Scientist: This site poses a mixed chemical problem. Its strands expose hydrophobic side chains among acidic ones, so a binder has to cover a greasy surface without leaving carboxylates stranded. The target is a cupin from Actinomycetes, possibly just one domain of it: MDDGGMLVRTEKLPRISRRPAKVRVHTPVGVAEVLWHGDPRETDGHHHVEWTVDEDMHWGHNTRPVPRTEPGLRHDGTRVIMCGRLQLTEDGAAYLLLGDSPILFDLAAPIPAGADGTWVELDVGADSVAVCPCRT

The starting design is a 78-residue minibinder: MKHKFSLFFLIERLVKKIKRLEKQGGVDPEEVTKDQIEAILKEKPIEPDSENMETAKKALARFPGLFPDFLKKALGLN

A model of the two together, with the target as the first chain:
């Protein structure tokens, strides 16, 4: 049923030779500049995307609890900051729920069990974050 | 349940597991085989079934950027 991911608007960023393509992604919860894992000729426009993040979630280092109860996404050009609800898996991984969109993370270290279901803020390198558009 | 065994997350979990094993020195991605991939998938409670090749083909068609070259090679996909 739900097979398209988050609906976003993307716009191409200037391409640096021999570097992966990047886009500015406009989402319901904020804006970020991230890698584009789609056809570089089809960057501009509206897309349903899923997210990948290669940097591990590391409690107390790039991940901290927050009192916020709403999702958020922001960036400063080198970092991407995500705020969402944490959902631990039984197999030693975690999802960050960015709004209704889960983002999968491996864990660099165990996360306190009491943190499951709580709101966290995650700070990762922008080059570790990508959106992958769904082709119809 | 979010994305009831979504094609995207099935493949992403596989890719992340292989990368984790590489960091631990347990696998060389350039040498990964289909049998090793299937063994990795069977280690966890979220288990793809015998239709995983059709699932992988569908995921590749919809999310080509999700598949590293080593995974396409190991699964015999384009």
């Amino acid at each position: 049923m739900d097979d398209g991911g988050m609906l976003v608007r993307t716009e191409k960023l200037p391409r640096i030779s021999r570097r992966p393509a990047k886009v500015r992604v406009h989402t319901p919860v904020g804006v970020a500049e991230v890698l584009w894992h789609g056809d570089p000729r089809e960057t501009d426009g509206h897309h349903h995307v899923e997210w990948t993040v290669d940097e591990d979630m590391h409690w107390g280092h790039n991940t901290r609890p927050v009192p916020r109860t709403e999702p958020g996404l922001r960036h400063d050009g080198t970092r991407v900051i995500m705020c969402g609800r944490l959902q631990l898996t039984e197999d030693g991984a975690a999802y960050l729920l960015l709004g209704d969109s889960p983002i999968l993370f491996d864990l660099a270290a165990p996360i306190p069990a009491g943190a499951d279901g709580t709101w966290v803020e995650l700070d990762v390198g922008a080059d570790s974050v990508a959106v992958c558009p769904c082709r119809t | 349940m979010k994305h009831k065994f979504s094609l995207f997350f099935l493949i992403e979990r596989l890719v992340k597991k292989i990368k984790r094993l590489e960091k631990q020195g347990g696998v060389d991605p350039e040498e990964v085989t289909k049998d090793q991939i299937e063994a990795i998938l069977k280690e966890k409670p979220i288990e793809p079934d015998s239709e995983n090749m059709e699932t992988a083909k569908k995921a590749l068609a919809r999310f080509p950027g999700l598949f590293p070259d080593f995974l396409k090679k190991a699964l015999g996909l384009n």

Colleague: The structures are computed, and so is every verdict on whether an edit helps, harms or maintains binding; nothing is measured. Each trial is compared with the working design, the best so far. Edited positions belong to the binder, and the residues they touch belong to the target.

Scientist: Trial 1 changes F to R at position 9, R to Y at position 20 and A to F at position 61. F9 rests on target E50, Y95, P102 and L104, R20 pairs with D106, and A61 grazes R135. What happens?

Colleague: Predicted binding is much weaker, with no reliable placement of the binder. Putting a charge on a largely hydrophobic patch may hurt, as may removing a salt bridge.

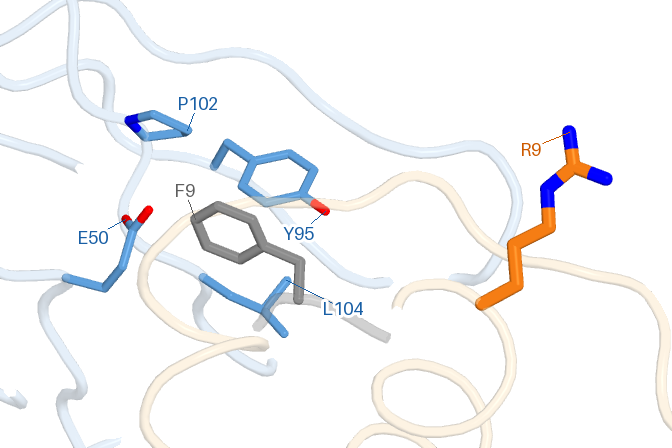
F to R at position 9, overlaid on the earlier pose near target E50, Y95, P102 and L104, with the old side chain gray, the new one orange and target residues blue. Throughout, dashed lines are the polar contacts of just the one model drawn; the discussion ignores those that don't recur across predictions.

Scientist: Trial 2 has F to H at position 8, F to K at position 9 and R to L at position 13. F8 lies against target E50, W51, T52 and C132, beside F9's patch; R13 pairs with D91 and touches L104.

Colleague: The predicted effect is strongly negative, and the pose is uncertain. Both phenylalanines become polar, which probably sacrifices hydrophobic burial.

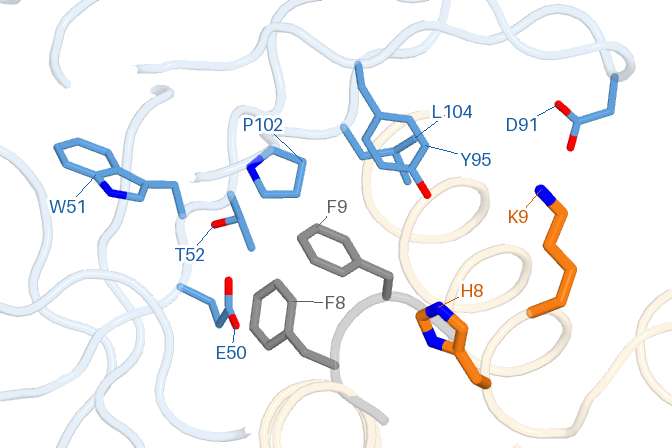
F to K at position 9 and F to H at position 8, overlaid on the earlier pose near target E50, W51, Y95 and L104.

Scientist: Trial 3 makes K to R at position 16, R to S at position 20 and R to S at position 62. K16 hydrogen-bonds to the target's V53 backbone and touches L104 and D106. R20 pairs with D106, while R62 touches C134 and bonds backbone to backbone with R135.

Colleague: This is predicted to impair binding severely, leaving no dependable pose. Serine presumably lacks the reach of the arginines it replaces.

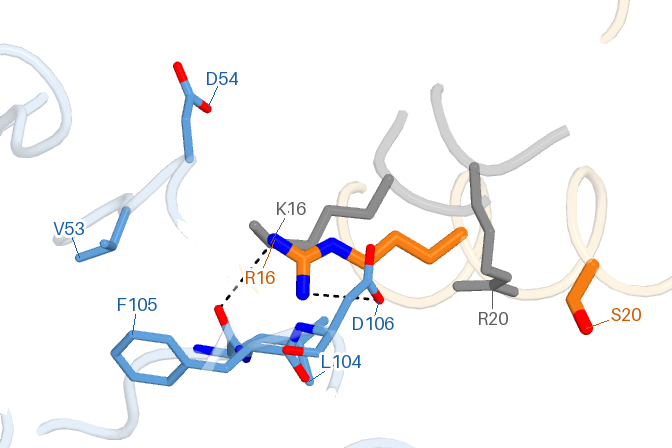
K to R at position 16 and R to S at position 20, near target V53, D54, L104 and D106.

Scientist: What about trial 4, with H to S at position 3, K to H at position 19 and F to I at position 63? H3 has no lasting contact, K19 pairs with target D54, and F63 covers E50 and C132 through C134.

Colleague: Predicted binding is greatly reduced, and the binder's position is unresolved. Losing either the charge pair or the broad ring could be responsible.

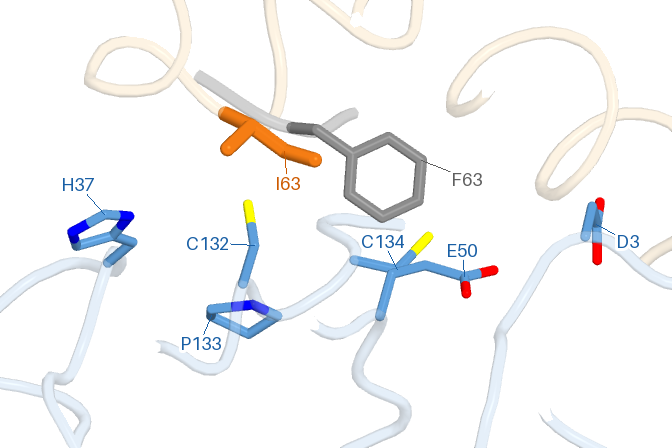
F to I at position 63, overlaid on the earlier pose near target E50, C132, P133 and C134.

Scientist: Trial 5 takes F to I at position 9, A to E at position 61 and F to D at position 63. The rings sit on the target's Y95 and C132 patches respectively, and A61 brushes R135.

Colleague: It is predicted to weaken binding sharply, with no trustworthy pose. Aspartate where a ring met target E50 could add repulsion to lost packing.

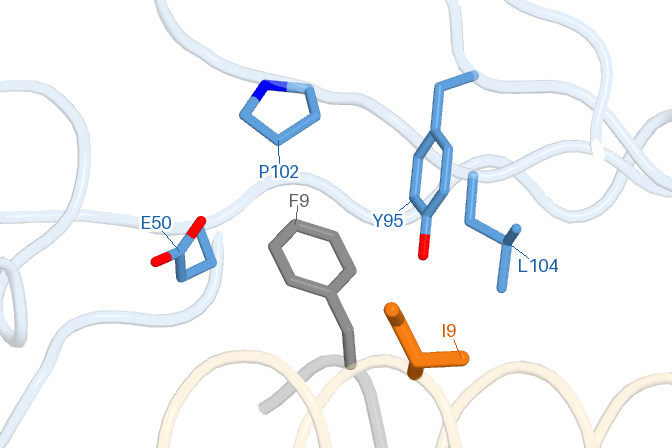
F to I at position 9, overlaid on the earlier pose near target E50, Y95, P102 and L104.

Scientist: Trial 6 uses F to L at position 9, K to I at position 19 and R to E at position 62. Those residues contact the target's Y95 patch, D54 and C134, in that order.

Colleague: Predicted binding is far weaker, and no clear pose emerges. Leucine may not substitute for a flat ring, but the binder also becomes more negative opposite an acidic surface.

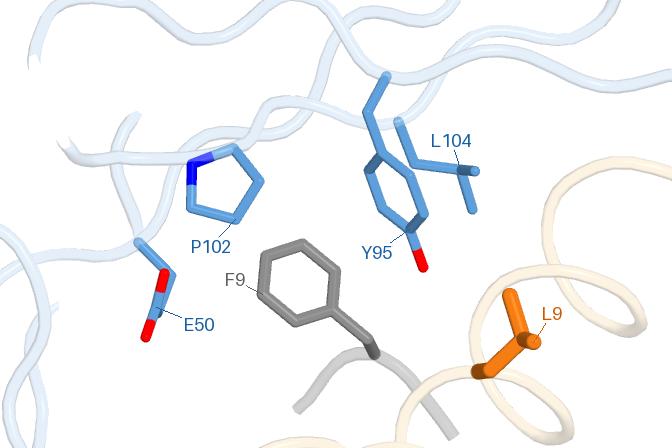
F to L at position 9, overlaid on the earlier pose near target E50, Y95, P102 and L104.

Scientist: In trial 7 we have F to Y at position 8, E to D at position 12 and P to E at position 64. F8 covers target E50 through T52 and C132, E12 touches T52 and L104, and P64 meets R135.

Colleague: The predicted effect is heavily negative, without a credible pose. Tyrosine's hydroxyl may be hard to accommodate, or the shorter aspartate may pack poorly.

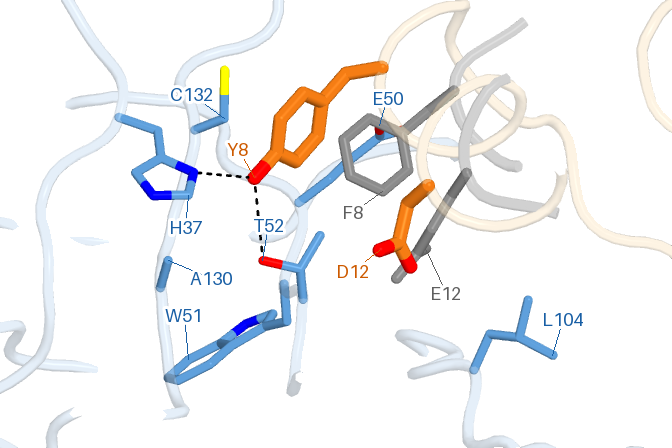
F to Y at position 8 and E to D at position 12, near target E50, W51, T52 and L104.

Scientist: Trial 8 combines H to K at position 3, R to I at position 13 and K to F at position 44. Only R13 has steady contacts, with target D91 and L104.

Colleague: Predicted binding is drastically reduced, and the placement is unreliable. Isoleucine cannot pair with D91, making it the likeliest cause.

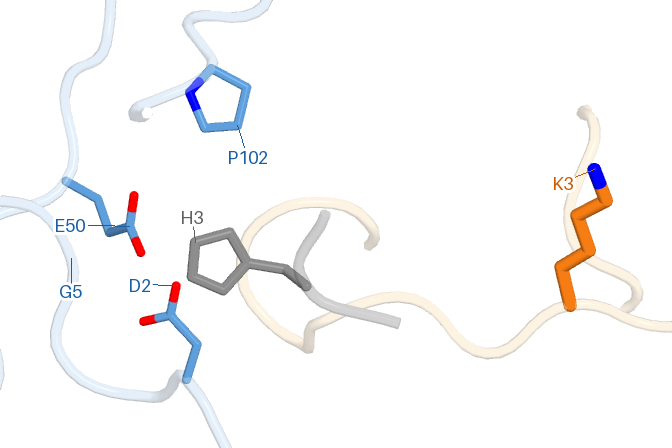
H to K at position 3, overlaid on the earlier pose near target D2, E50 and P102.

Scientist: Trial 9 brings E to K at position 12, K to F at position 16 and F to Q at position 63. E12 touches target T52 and L104, K16 meets V53, L104 and D106, and F63 lies on the C132 patch.

Colleague: Predicted binding is weaker. The pose shifts: K12 keeps only T52, F16 lies along target L104 through D106, and Q63 hydrogen-bonds to H37. Binder R62 and P64 lose their contacts with R135. The new interactions apparently don't repay those lost.

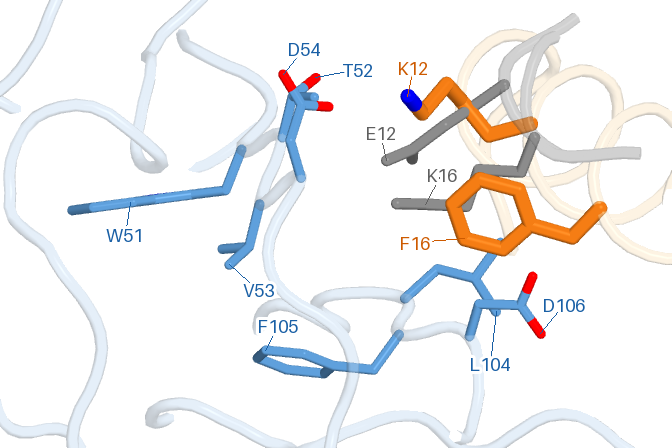
K to F at position 16 and E to K at position 12, near target T52, L104, F105 and D106.

Scientist: Trial 10 has K to R at position 16, K to Y at position 17 and K to F at position 44. K16 contacts target V53, L104 and D106; the other two have no steady partner.

Colleague: This is predicted to strengthen binding, and all three edits enter the working design. In a shifted pose, R16 hydrogen-bonds to the target's V53 and L104 backbones and forms a salt bridge with D106. F44 rests on D91, which Y17 grazes, though binder R13 loses its salt bridge there. Arginine's extra hydrogen-bond donors plausibly help, but R16 and F44 each appeared in a variant that fared badly, so context matters.

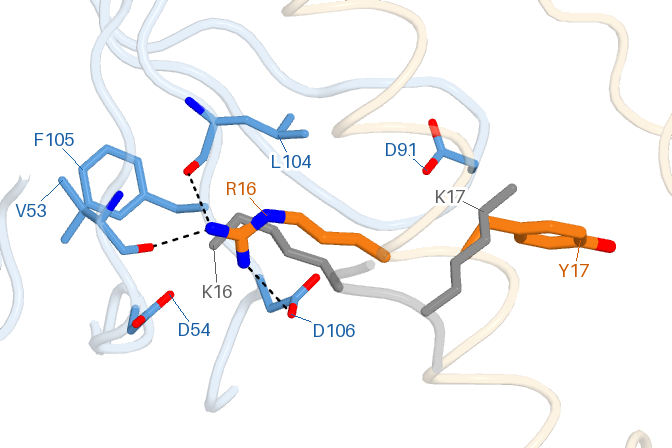
K to R at position 16 and K to Y at position 17, near target V53, D91, L104 and D106.

Scientist: Trial 11 makes R to L at position 13, R to K at position 16 and A to E at position 39. R13 now touches target D91 and L104, R16 has those new bonds, and A39 has no stable contact.

Colleague: Predicted binding is much reduced. L13 retains only L104, K16 keeps the D106 salt bridge without the backbone bonds, and E39 finds no partner. Binder F44 also leaves D91. The arginines' polar reach seems valuable.

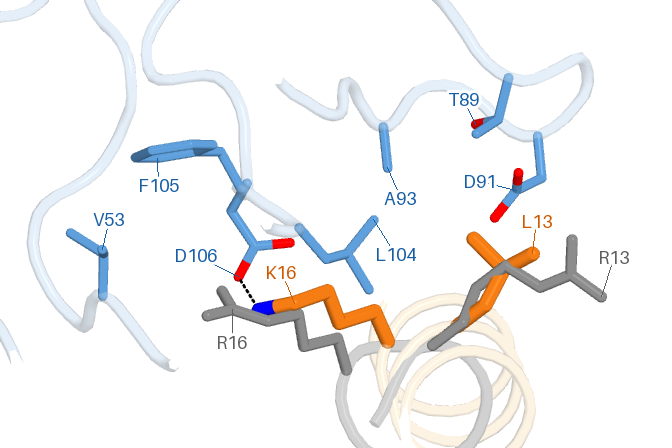
R to K at position 16 and R to L at position 13, near target V53, D91, L104 and D106.

Scientist: And trial 12, with F to H at position 5, F to A at position 8 and E to L at position 12? F5 sits on target Y95 and P102, F8 on E50, T52 and C132, and E12 on L104.

Colleague: It is predicted to impair binding greatly, and the pose becomes doubtful. Alanine probably leaves a gap where the ring was.

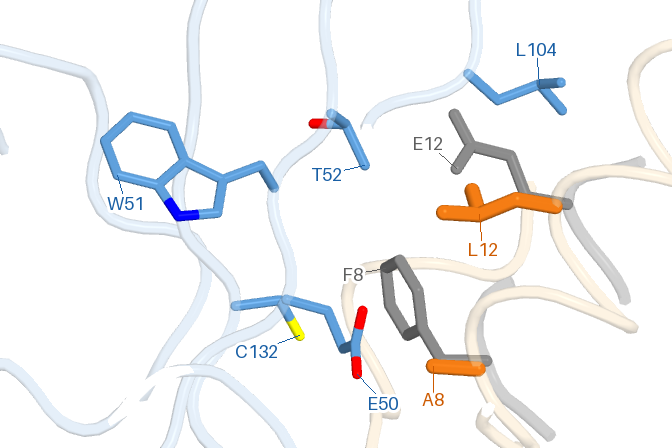
F to A at position 8 and E to L at position 12, near target E50, T52, L104 and C132.

Scientist: Trial 13 changes H to E at position 3, T to V at position 33 and K to I at position 58. None holds a steady target contact.

Colleague: The predicted effect is strongly positive, and these edits join the working design. E3 hydrogen-bonds to and packs against target Y95, I58 meets C134, and V33 stays without a partner. The pose shifts, restoring binder R13's salt bridge with D91, while R16 loses its V53 bond and F44 leaves D91. Extending the interface at both edges may explain the gain, though no edit is isolated.

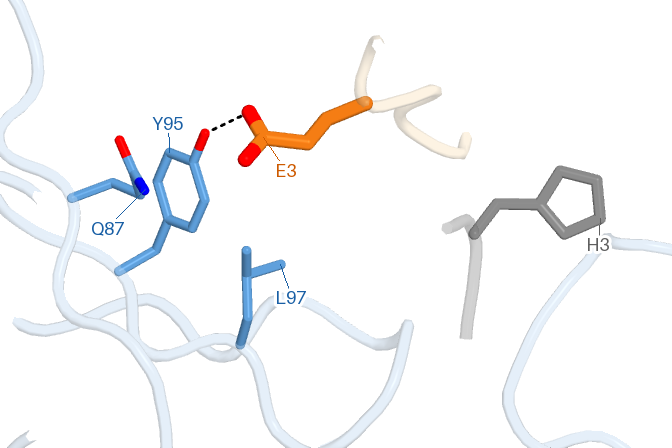
H to E at position 3, with the old binder overlaid on the new pose, near target Q87, Y95 and L97.

Scientist: Trial 14 has S to D at position 6, E to D at position 12 and F to E at position 63. S6 hydrogen-bonds to target E50, E12 touches L104, and F63 now rests on T52.

Colleague: Predicted binding is far weaker, with no convincing pose. Two added carboxylates near target E50 and T52 probably bring repulsion.

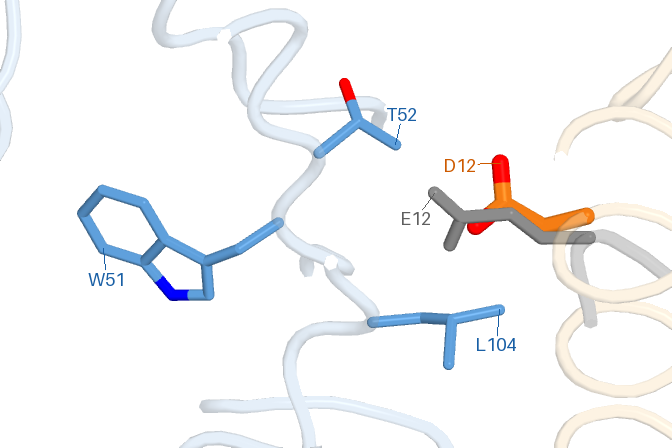
E to D at position 12, near target W51, T52 and L104.

Scientist: Trial 15 takes E to M at position 3, E to M at position 12 and R to L at position 13. E3 bonds to target Y95, E12 touches L104, and R13 pairs with D91 while lying over T89 and L104.

Colleague: This is predicted to weaken binding substantially. M3 moves to target L97 and P102, M12 only brushes L104, and L13 keeps T89 and L104 but loses D91. Binder R16 also loses a salt bridge with D54. Hydrophobic contact seems a poor exchange for these polar links.

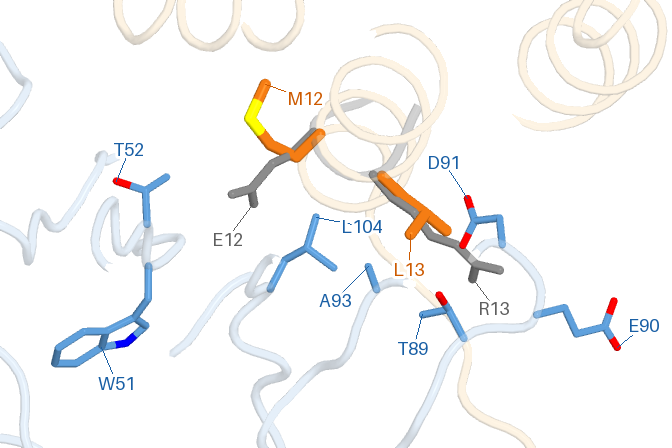
R to L at position 13 and E to M at position 12, near target T52, T89, D91 and L104.

Scientist: Trial 16 uses E to H at position 12, I to L at position 58 and R to Q at position 62. E12 meets target L104 and I58 meets C134. R62 now touches H37 and C132, hydrogen-bonds to T52 and pairs with D54.

Colleague: The predicted effect is negative. H12 adds T52, L58 adds C132, and Q62 bonds to H37 but gives up T52 and D54. Binder F8 loses both target cysteines. That loss and the missing salt bridge may outweigh the additions.

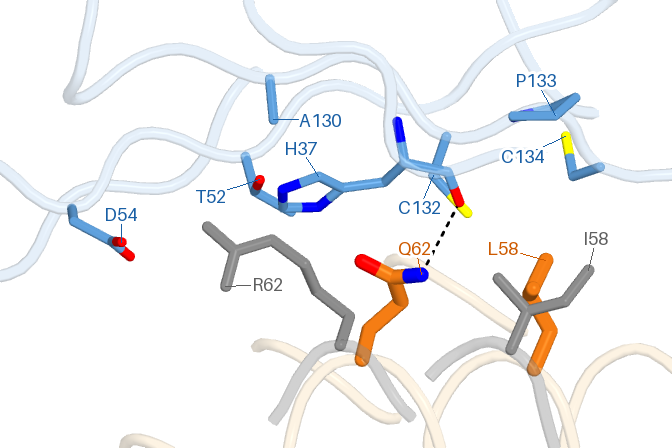
R to Q at position 62 and I to L at position 58, near target H37, T52, D54, C132 and C134.

Scientist: Trial 17 makes F to Y at position 5, R to M at position 13 and R to L at position 16. F5 covers target Y95 and P102, R13 pairs with D91, and R16 with D54 and D106.

Colleague: Predicted binding is severely reduced, and the pose is indeterminate. Neither methionine nor leucine can complement those aspartates, which is the probable cause.

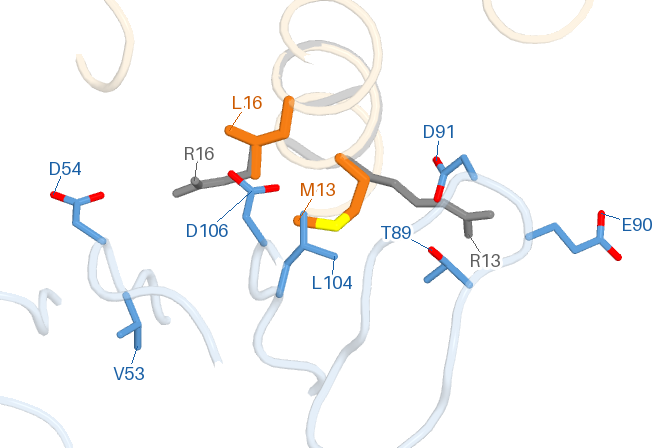
R to L at position 16 and R to M at position 13, overlaid on the earlier pose near target D54, D91, L104 and D106.

Scientist: Trial 18 has E to K at position 3, R to Y at position 13 and E to R at position 51. E3 bonds to target Y95, R13 contacts T89, D91 and L104, and E51 touches T136.

Colleague: Predicted binding is essentially unchanged, so the working design stays. K3 only skims target L97, and R51 keeps T136. Y13 preserves all three contacts and hydrogen-bonds to D91, as binder Y17 now does too. This suggests that position 13 can manage with a hydrogen-bond donor in place of a charge, although gains elsewhere may compensate.

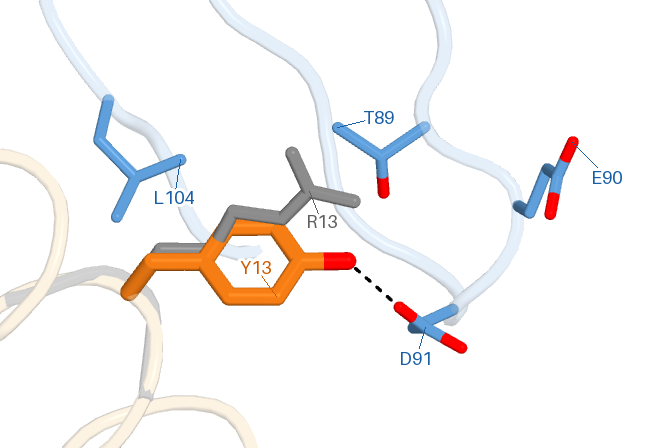
R to Y at position 13, near target T89, E90, D91 and L104.

Scientist: Trial 19 brings E to M at position 3, R to V at position 13 and I to E at position 58. Their main target partners are Y95, D91 and C134, respectively.

Colleague: It is predicted to impair binding markedly. M3 touches target Y95 and L97 without a hydrogen bond, V13 reaches only L104, and E58 still meets C134. Losing D91 fits the other nonpolar replacements at position 13, though the acid at 58 may contribute.

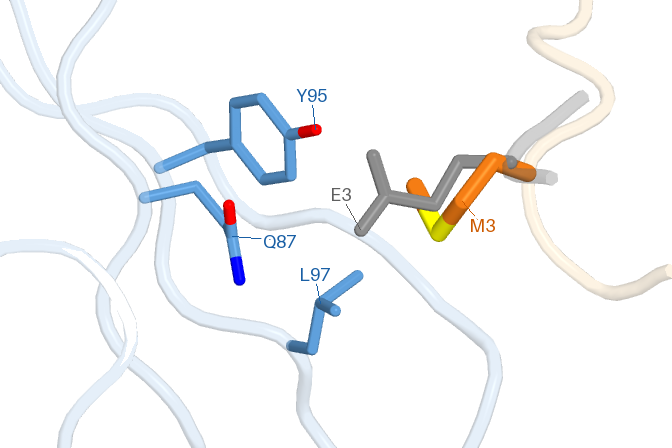
E to M at position 3, near target Q87, Y95 and L97.

Scientist: Which design is best overall?

Colleague: The one from trial 13, which also carries the edits of trial 10. Its predicted binding is much stronger than the starting design's, and its modelled interface is confident. Its sequence is: MKEKFSLFFLIERLVRYIKRLEKQGGVDPEEVVKDQIEAILKEFPIEPDSENMETAKIALARFPGLFPDFLKKALGLN

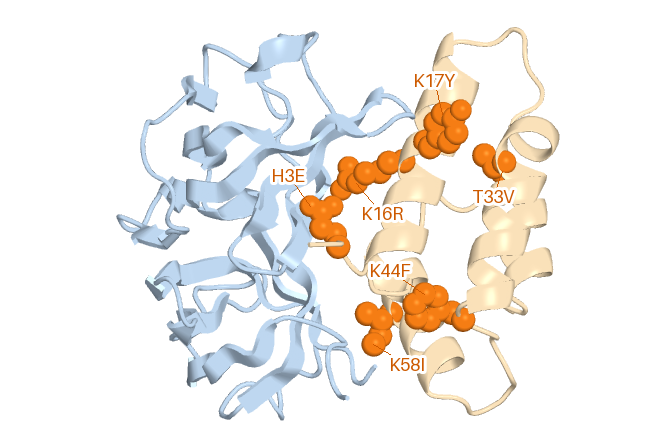
The whole final complex, with the target pale blue, the binder pale orange and side chains that differ from the start as orange spheres.

Scientist: So what does this target want from a binder?

Colleague: The predictions favor a hydrophobic center with polar anchors around it, although edits always came in threes, so individual preferences are inferences. Binder F5 and F9 cover target Y95 and P102, with F9 reaching L104, while F8 spans E50, T52, C132 and C134. Arginines at binder positions 13, 16, 20 and 62 meet the target's D54, D91 and D106. Position 13 appears to need a long side chain that can bond to D91, with tyrosine a possible alternative. At the edges, the favored design has binder E3 on target Y95, S6 on E50 and I58 on C134.

The predictions also favor keeping binder E12 and F63, since every variant replacing either fared worse. They argue against replacing the central phenylalanines, putting nonpolar side chains at position 13 or 16, and adding acids near target E50.